The target was a bacterial DUF6504 domain-containing protein.

Target sequence: MITEIDEPIKVGAVFGADCIGGKKIKPVWFAWKGRQYRIKEVTYTWTNKEGRAVIYYFSVTDSQNLYEIAYNTETMVWRLMAVEVEG

Starting nanobody, numbered sequentially along the chain: EVQLVESGGGLVQAGGSLRLFCAASGFTVSDLPMAWLRQAPGKRREWVAMIFRLGLKFYADSVKDRFTISRDNAKNTVSLQMNSLKPEDTAIYFCAAAERQGEITPDNLDHWGQGTQVTVSS

Here is the predicted structure of the unmutated complex.
Amino acid sequence: MITEIDEPIKVGAVFGADCIGGKKIKPVWFAWKGRQYRIKEVTYTWTNKEGRAVIYYFSVTDSQNLYEIAYNTETMVWRLMAVEVEG
Amino acid sequence: EVQLVESGGGLVQAGGSLRLFCAASGFTVSDLPMAWLRQAPGKRREWVAMIFRLGLKFYADSVKDRFTISRDNAKNTVSLQMNSLKPEDTAIYFCAAAERQGEITPDNLDHWGQGTQVTVSS
């Protein structure tokens, strides 16, 4: 079941040289509604612009679910965009 | 074997509408990011729309609010509804899918259809 969320979240990330997808940032966990989710794999990345803001998007998995998260490089805010939960 | 086959192209007058279809075989359309790109004569291929596995949709600024990407899992198709068409929308439209993991750019899309011509007359 796919659920659209679009909510701000906390994210633990590694910064540095090319971490993933040509980006200098790689998410490794996020927290949402009192739960912490360890990111096991980042499968796809892409970049989009909304006005002048560059937004990084990440498709990520934990051991059970698929998530799409976004990082606004202008505001430094992460958002959980959608989740697929096994029913 | 993965195949993508576009259909629905044709000639339409400006202001009109057209619906493109992309039939996929060899994979399920909800398992991979899917995209529509287009190429006009003498121009480089450009993004039109993309739909990700979890349903996030992205549109080029030039088509936003006029075009809608969607998928039909039962028919294993991705479609592009094109409304308020302009002569500038004239191009060959390609369906594509990203299979390998990594950054999604036009240069690393793995599967492509052969394209369908859309011509918008003034």
């Amino acid at each position: 079941m796919i659920t659209e969320i679009d909510e701000p979240i906390k994210v633990g990330a590694v910064f540095g040289a090319d971490c993933i997808g040509g980006k200098k940032i790689k998410p490794v966990w996020f927290a949402w509604k009192g739960r912490q989710y360890r990111i096991k794999e980042v499968t796809y990345t892409w970049t989009n612009k909304e006005g002048r803001a560059v937004i990084y998007y990440f498709s990520v998995t934990d051991s059970q679910n698929l998530y799409e998260i976004a990082y606004n490089t202008e505001t430094m805010v992460w958002r959980l965009m959608a989740v697929e939960v096994e029913g | 074997e993965v195949q993508l086959v576009e259909s629905g192209g044709g000639l339409v007058q400006a202001g009109g509408s057209l619906r493109l279809f992309c039939a996929a075989s060899g994979f399920t359309v909800s398992d991979l990011p899917m995209a529509w790109l287009r190429q006009a004569p003498g121009k480089r291929r450009e993004w039109v729309a993309m739909i990700f596995r979890l349903g996030l949709k992205f549109y080029a600024d030039s088509v936003k609010d006029r075009f809608t990407i969607s998928r039909d899992n039962a028919k294993n198709t991705v479609s592009l509804q094109m409304n308020s068409l302009k002569p500038e929308d004239t191009a060959i439209y390609f369906c594509a899918a990203a299979e390998r993991q990594g950054e999604i750019t036009p240069d690393n899309l793995d599967h492509w259809g052969q394209g369908t011509q859309v011509t918008v007359s003034s």

All structures and binding outcomes were computed, not measured.

## Trial 1: Positions 100 and 103

After Arg100Lys+Glu103Asp, predicted affinity stayed level with that of the starting design, which remained the running best. Both CDR3 swaps preserved charge. Lysine, like arginine, only grazed target Tyr44. The shorter aspartate still lay against target Gly21 and formed the salt bridge to Lys23, though it kept only part of the hydrogen bonding to Thr45.

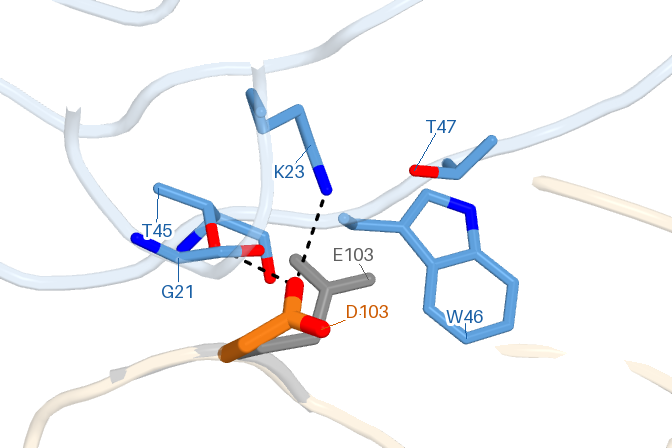
Glu103Asp near target Gly21, Lys23 and Thr45, with the old side chain gray, the new one orange and target residues blue. Only one of the repeated predictions is pictured each time, with dashes for its possible hydrogen bonds; the text follows the consensus of the predictions, so the two can differ.

## Trial 2: Position 99

For Glu99Gly, modelled binding moved in neither direction. This CDR3 residue hydrogen-bonded to target Tyr44 through its backbone, which glycine could do too, and the backbone of binder Arg100 now joined in. The glutamate side chain therefore seemed dispensable, but the swap was not kept.

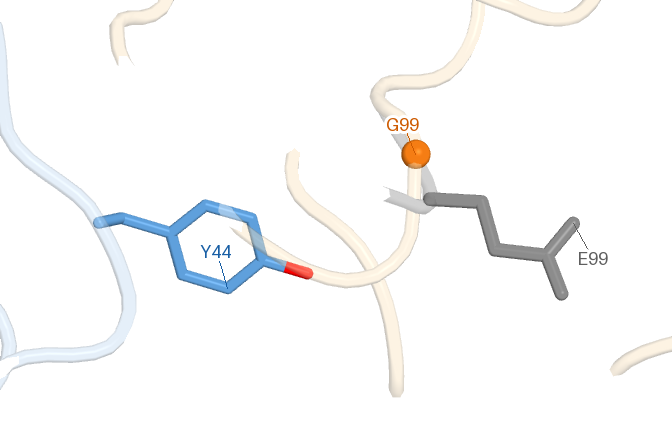
Glu99Gly beside target Tyr44.

## Trial 3: Positions 54 and 102

Introduced together, Leu54Val+Gly102Leu severely compromised predicted affinity. In CDR2, Leu54 had nestled among target Ile2, Leu66 to Glu68, and Ala82 to Glu84, whereas valine reached only Leu66.

In CDR3, the new leucine touched target Ile20, Val42 and Tyr44 but gave up glycine's backbone hydrogen bond with Thr43. Nearby, binder Glu99 and Gln101 also lost contacts. Extra bulk may have disturbed the loop's pairing with the target strand, though the two swaps' effects could not be separated.

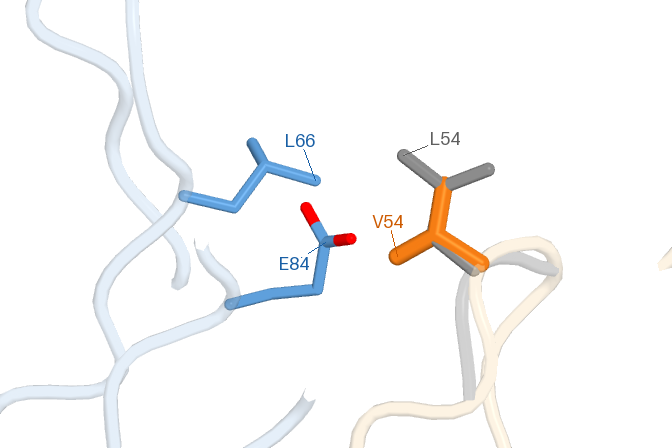
Leu54Val near target Leu66 and Glu84, with the old binder laid onto the new pose.

## Trial 4: Position 33

According to the model, Pro33Met probably lowered affinity. The CDR1 proline had rested against target Tyr44, which methionine hardly reached, and binder Leu54 lost its backbone hydrogen bond to target Glu68. A compact, rigid ring apparently suited this spot better than a long, flexible chain.

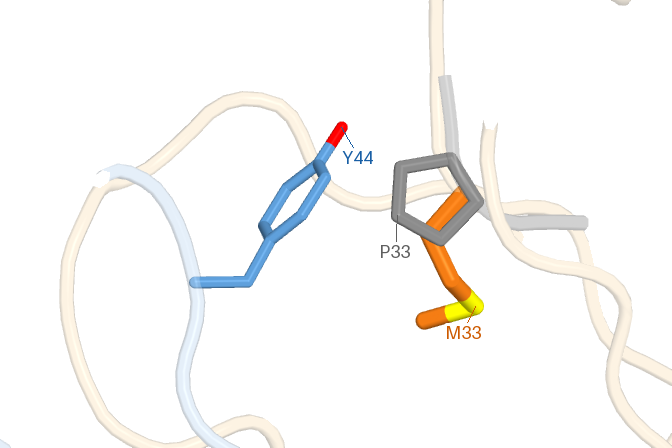
Pro33Met beside target Tyr44.

## Trial 5: Position 101

Next came Gln101Glu, which left computed binding essentially unaffected. A hydrogen bond from CDR3 to target Glu41 gave way to two negative charges close together, while contact with target Thr43 persisted. Like charges ordinarily repel, so this pairing perhaps mattered little, or new packing of binder Glu103 against target Thr45 compensated.

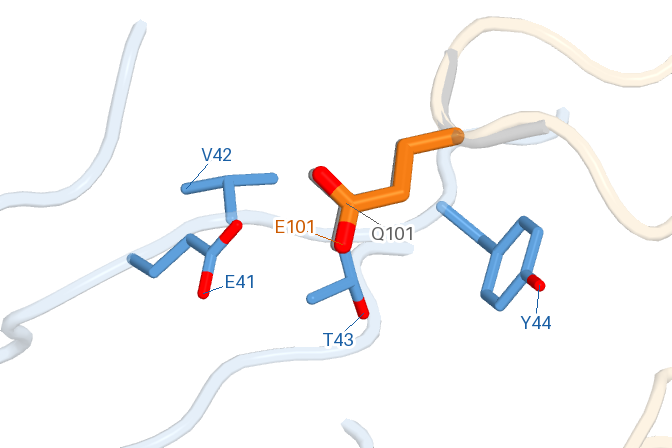
Gln101Glu near target Glu41 and Thr43.

## Trial 6: Positions 56 and 101

Following Leu56Trp+Gln101His, predicted affinity was maintained relative to the running best. In CDR2, tryptophan kept leucine's contacts with target Tyr57 and Met81 but not Glu68. Histidine preserved the hydrogen bond to target Glu41 and touched Tyr44 as well as Thr43. Both rings were accommodated without net benefit, and neither was carried forward.

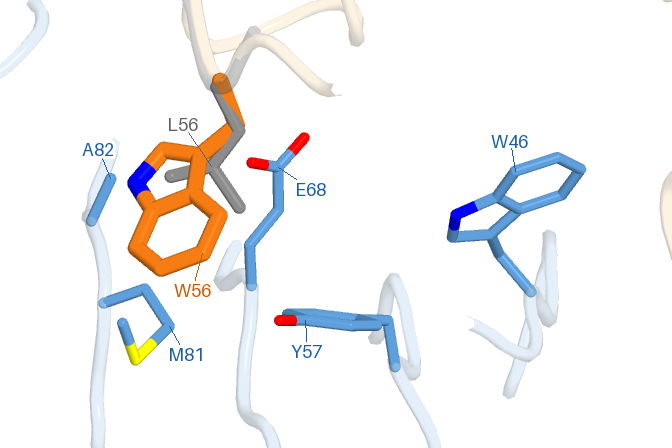
Leu56Trp near target Tyr57, Glu68 and Met81.

## Trial 7: Positions 33 and 52

For Pro33Tyr+Phe52Gln, the direction of modelled binding was downward. Tyrosine stayed against target Tyr44 and added hydrogen bonds to Ser59 and Glu68. Glutamine, in CDR2, also bonded to target Glu68 but gave up phenylalanine's contact with Trp46.

As in the earlier proline swap, binder Leu54 lost its backbone bond to target Glu68. Polar groups must shed water to enter an interface, and the new bonds may not have repaid that cost.

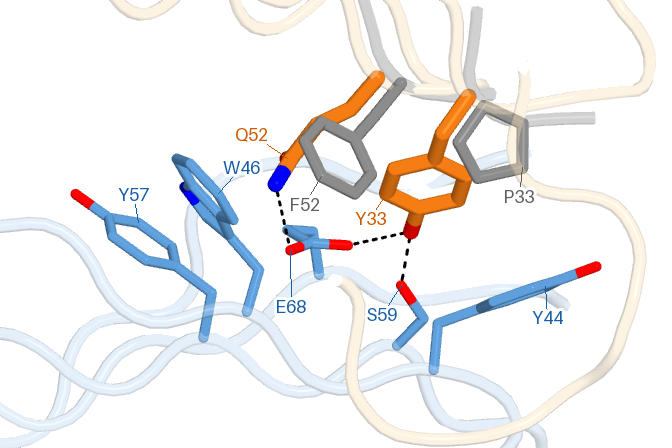
Pro33Tyr+Phe52Gln among target Tyr44, Trp46, Ser59 and Glu68.

## Trial 8: Position 54

By the model's account, Leu54Glu probably did not alter affinity. Of leucine's broad patch on the target, glutamate retained only Leu66 and Glu84, and the nanobody shifted. Other contacts were traded too, with binder Trp47 gaining a hydrogen bond to the backbone of target Thr47, and binder Phe52 and Leu56 reaching target Tyr44 and Ile2, respectively. The new pose may have offset the losses. The starting design remained the running best.

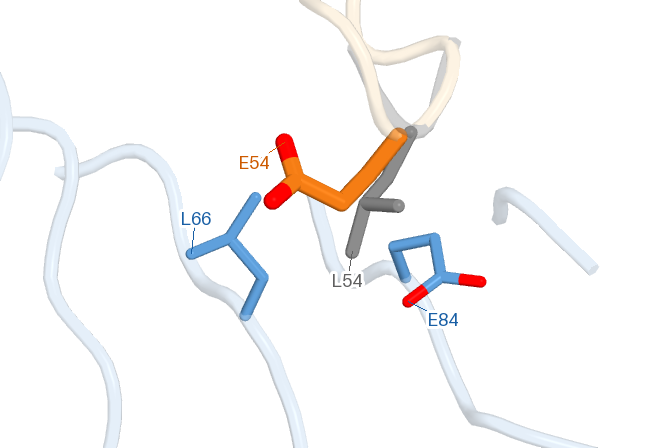
Leu54Glu near target Leu66 and Glu84, with the old binder laid onto the new pose.

## Trial 9: Positions 53 and 54

Placed in CDR2, Arg53Tyr+Leu54Trp gave a weaker predicted affinity. Arginine's salt bridge to target Glu84 disappeared, and the tyrosine lay against target Tyr44 instead. Tryptophan touched target Ser59, Leu66 and Glu84, missing much of leucine's patch. The pose also moved, bringing binder Asp61 close to the similarly charged target Glu50. Poorer charge pairing plausibly contributed, though neither swap was tested alone.

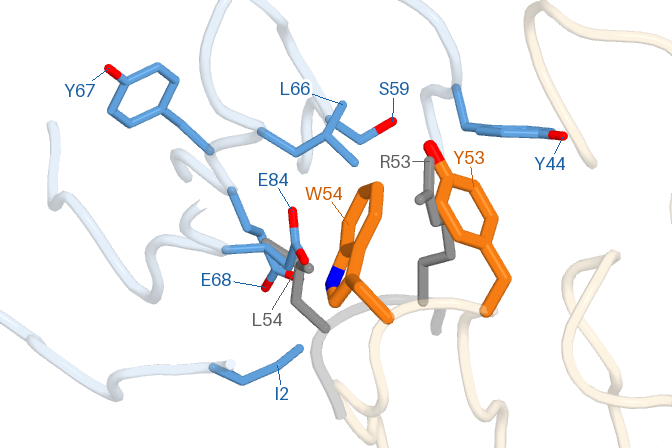
Arg53Tyr+Leu54Trp among target Tyr44, Ser59, Leu66 and Glu84.

## Trial 10: Positions 54 and 103

Here the swaps were Leu54Tyr+Glu103Leu, and computed binding was diminished. Tyrosine kept only target Leu66 and Glu84, with a rearrangement much like the one tolerated for Leu54Glu. In CDR3, leucine leaned on target Thr45 but lost the hydrogen bonds to it and the salt bridge to Lys23. That comparison cast suspicion on removing the acid at 103, without clearing the tyrosine.

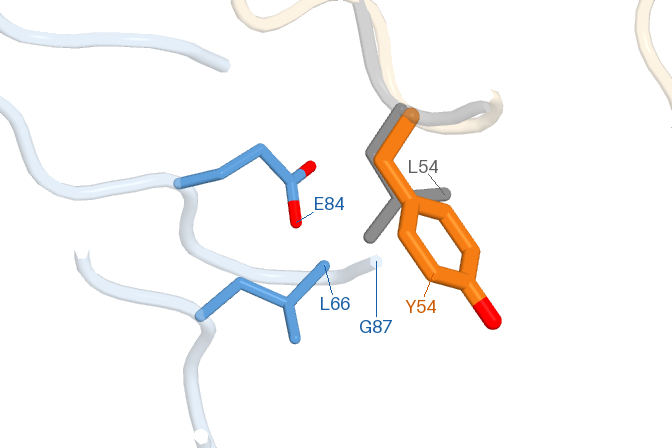
Leu54Tyr near target Leu66 and Glu84, with the old binder laid onto the new pose.

## Trial 11: Position 58

After Phe58Thr, predicted affinity increased, and this variant became the running best. The smaller CDR2 residue still touched target Trp46, Asn48 and Tyr57, and it added a hydrogen bond to Trp46.

Its neighbours responded as well. The backbones of binder Arg53 and Leu56 bonded to target Glu68, and that of binder Tyr59 to target Asn48, although binder Glu103 lost a bond to target Thr45. Removing the bulky ring may have let CDR2 settle more closely.

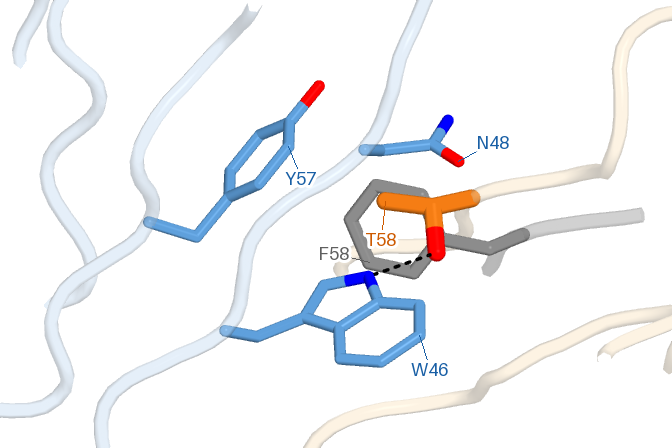
Phe58Thr among target Trp46, Asn48 and Tyr57.

## Trial 12: Positions 52 and 106

With Phe52Ala+Pro106Ile, modelled binding moved upward, and both swaps joined Thr58 in the running best. Alanine still touched target Trp46, while position 106 in CDR3 made no lasting target contact before or after. Binder Thr58 actually lost both its packing and its hydrogen bond with target Trp46. The contacts did not explain the gain or reveal which swap produced it.

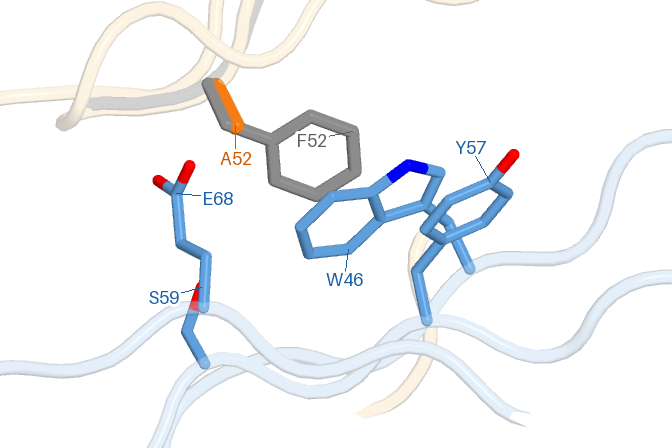
Phe52Ala near target Trp46, Tyr57 and Glu68.

## Trial 13: Positions 32 and 56

Added to that design, Leu32Tyr+Leu56Thr improved predicted affinity, and both were carried forward. Position 32 in CDR1 merely brushed target Tyr44 either way. Threonine retained contact with target Tyr57 and Met81 and the backbone bond to Glu68, and its hydroxyl offered that acid a further hydrogen bond. This was a plausible source of the gain, although the tyrosine could have contributed.

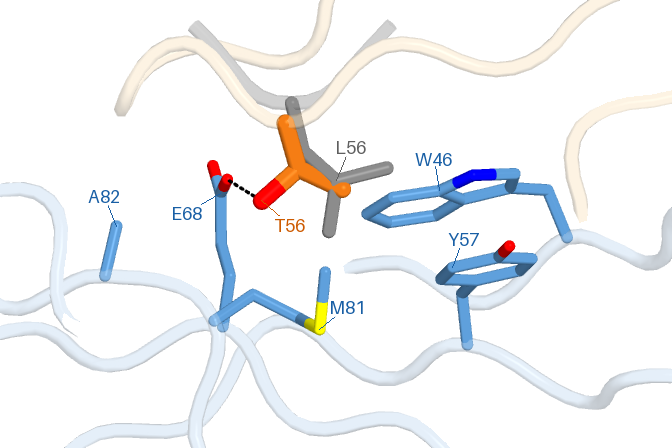
Leu56Thr near target Tyr57, Glu68 and Met81.

## Trial 14: Positions 58 and 101

The model indicated that Thr58Phe+Gln101Arg probably lowered affinity. Arginine formed a salt bridge with target Glu41 but lost glutamine's contact with Tyr44. The restored phenylalanine touched target Trp46 and Asn48 but left Tyr57. Given the earlier single swap at 58, the returning ring seemed the likelier cause.

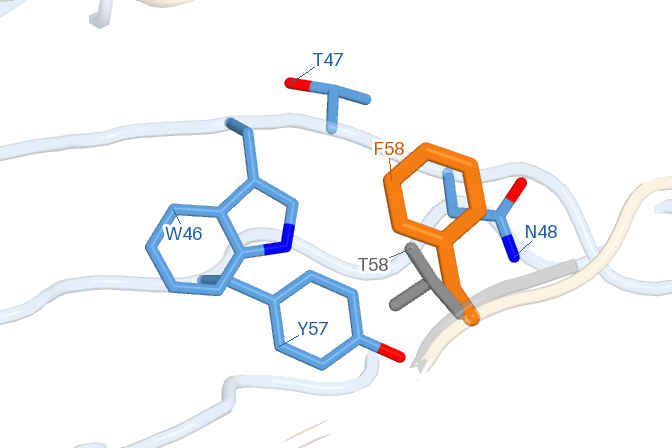
Thr58Phe among target Trp46, Asn48 and Tyr57.

## Trial 15: Position 58

Thr58Gln was examined alone, and it sharply diminished computed binding. Glutamine hydrogen-bonded to target Trp46 and stayed against Asn48, but lost Tyr57. Framework Asp61 of the binder also lost its bond to the backbone of target Gly51. A bond to target Trp46 was evidently not enough, and threonine's advantage more likely lay in its compact, branched shape.

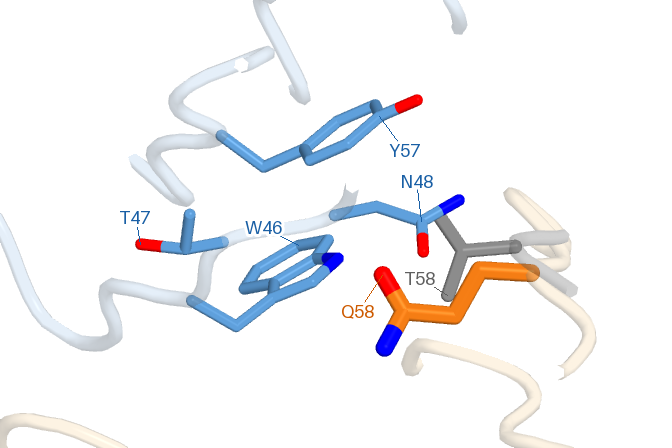
Thr58Gln among target Trp46, Asn48 and Tyr57.

## Trial 16: Positions 58 and 102

Following Thr58Ile+Gly102Pro, predicted affinity held about level, and the running best stood. Isoleucine, branched next to the backbone like threonine, kept target Asn48 and Tyr57 and also touched Trp46, consistent with shape mattering more than the hydroxyl. Proline, which has no backbone NH to donate, kept the bond with target Thr45 but lost the one with Thr43.

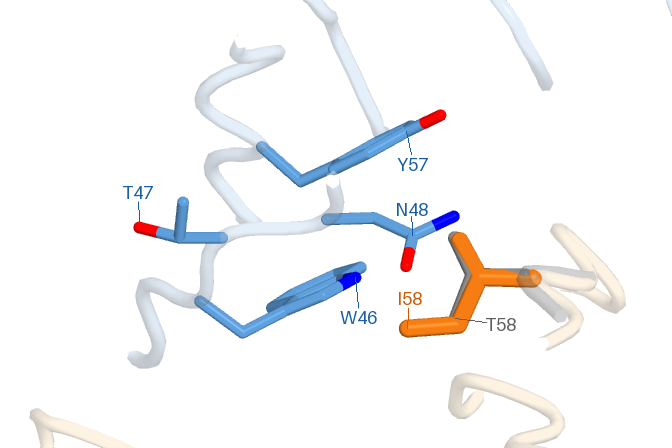
Thr58Ile among target Trp46, Asn48 and Tyr57.

## Trial 17: Positions 98 and 102

For Ala98Met+Gly102Ala, modelled binding showed no clear movement, and neither CDR3 swap was kept. Methionine gained packing and a backbone hydrogen bond with target Tyr44, which the old alanine had only skimmed. At 102, alanine kept the backbone bond with target Thr43 but lost that with Thr45. The effects may have cancelled, or both may have been small.

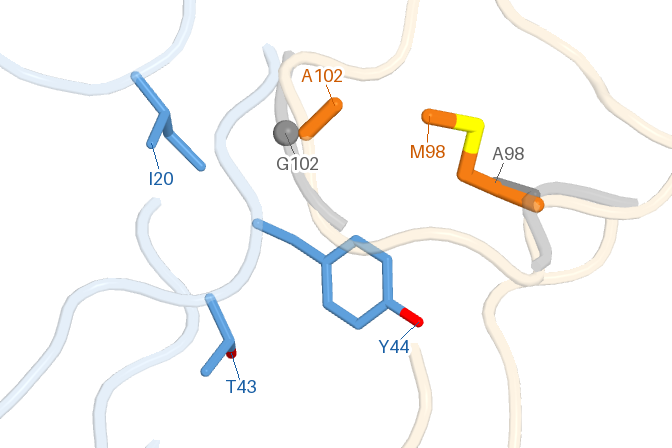
Ala98Met+Gly102Ala near target Ile20, Thr43 and Tyr44.

## The overall best and what the predictions favored

The best design came from trial 13. It carried Leu32Tyr+Phe52Ala+Leu56Thr+Phe58Thr+Pro106Ile and ranked far above the start in predicted binding, with a confidently modelled interface.

Final sequence: EVQLVESGGGLVQAGGSLRLFCAASGFTVSDYPMAWLRQAPGKRREWVAMIARLGTKTYADSVKDRFTISRDNAKNTVSLQMNSLKPEDTAIYFCAAAERQGEITIDNLDHWGQGTQVTVSS

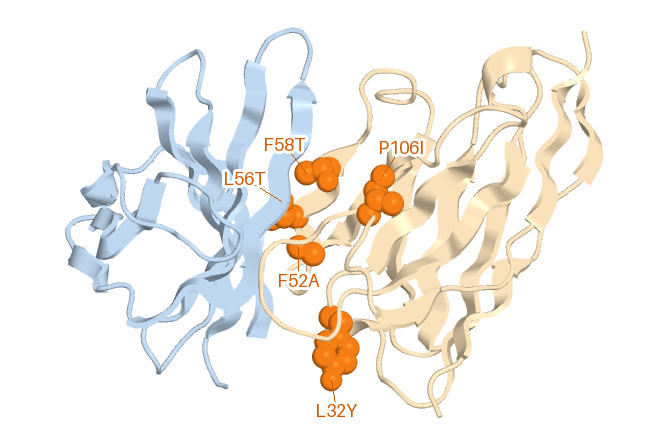
The final complex, with the target pale blue, the binder pale orange and side chains that differ from the start as orange spheres.

CDR2 and CDR3 carried most of this interface. In CDR2, the clearest predicted preference was for a compact, branched residue at 58, against target Asn48 and Tyr57. Threonine served, and isoleucine appeared acceptable. The predictions also favored threonine at 56, bonding to target Glu68, and alanine at 52, beside target Trp46, though each arrived with a partner swap. Binder Arg53 supplied a positive charge for target Glu84, and binder Leu54 covered the patch around target Leu66, although glutamate was tolerated there in a shifted pose.

CDR3 paired with the target strand at Thr43 and Thr45 through the backbones of binder Gly102 and Ile104. The favored designs had a small residue at 102 and an acid at 103, facing target Lys23, while positions 99 to 101 were more permissive. Elsewhere, binder Pro33 and Met50 offered nonpolar surfaces to target Tyr44 and Trp46, and the binder's framework Asp61 and Lys64 made polar contacts with target Gly51 and Glu50.

The predictions argued against phenylalanine or glutamine at binder position 58 and larger replacements for Pro33. On the weaker evidence of paired swaps, they also disfavored valine or aromatics at 54, leucine at 102, and removing the charges at 53 or 103. An added hydrogen bond or salt bridge did not reliably improve predicted binding when the surrounding fit suffered.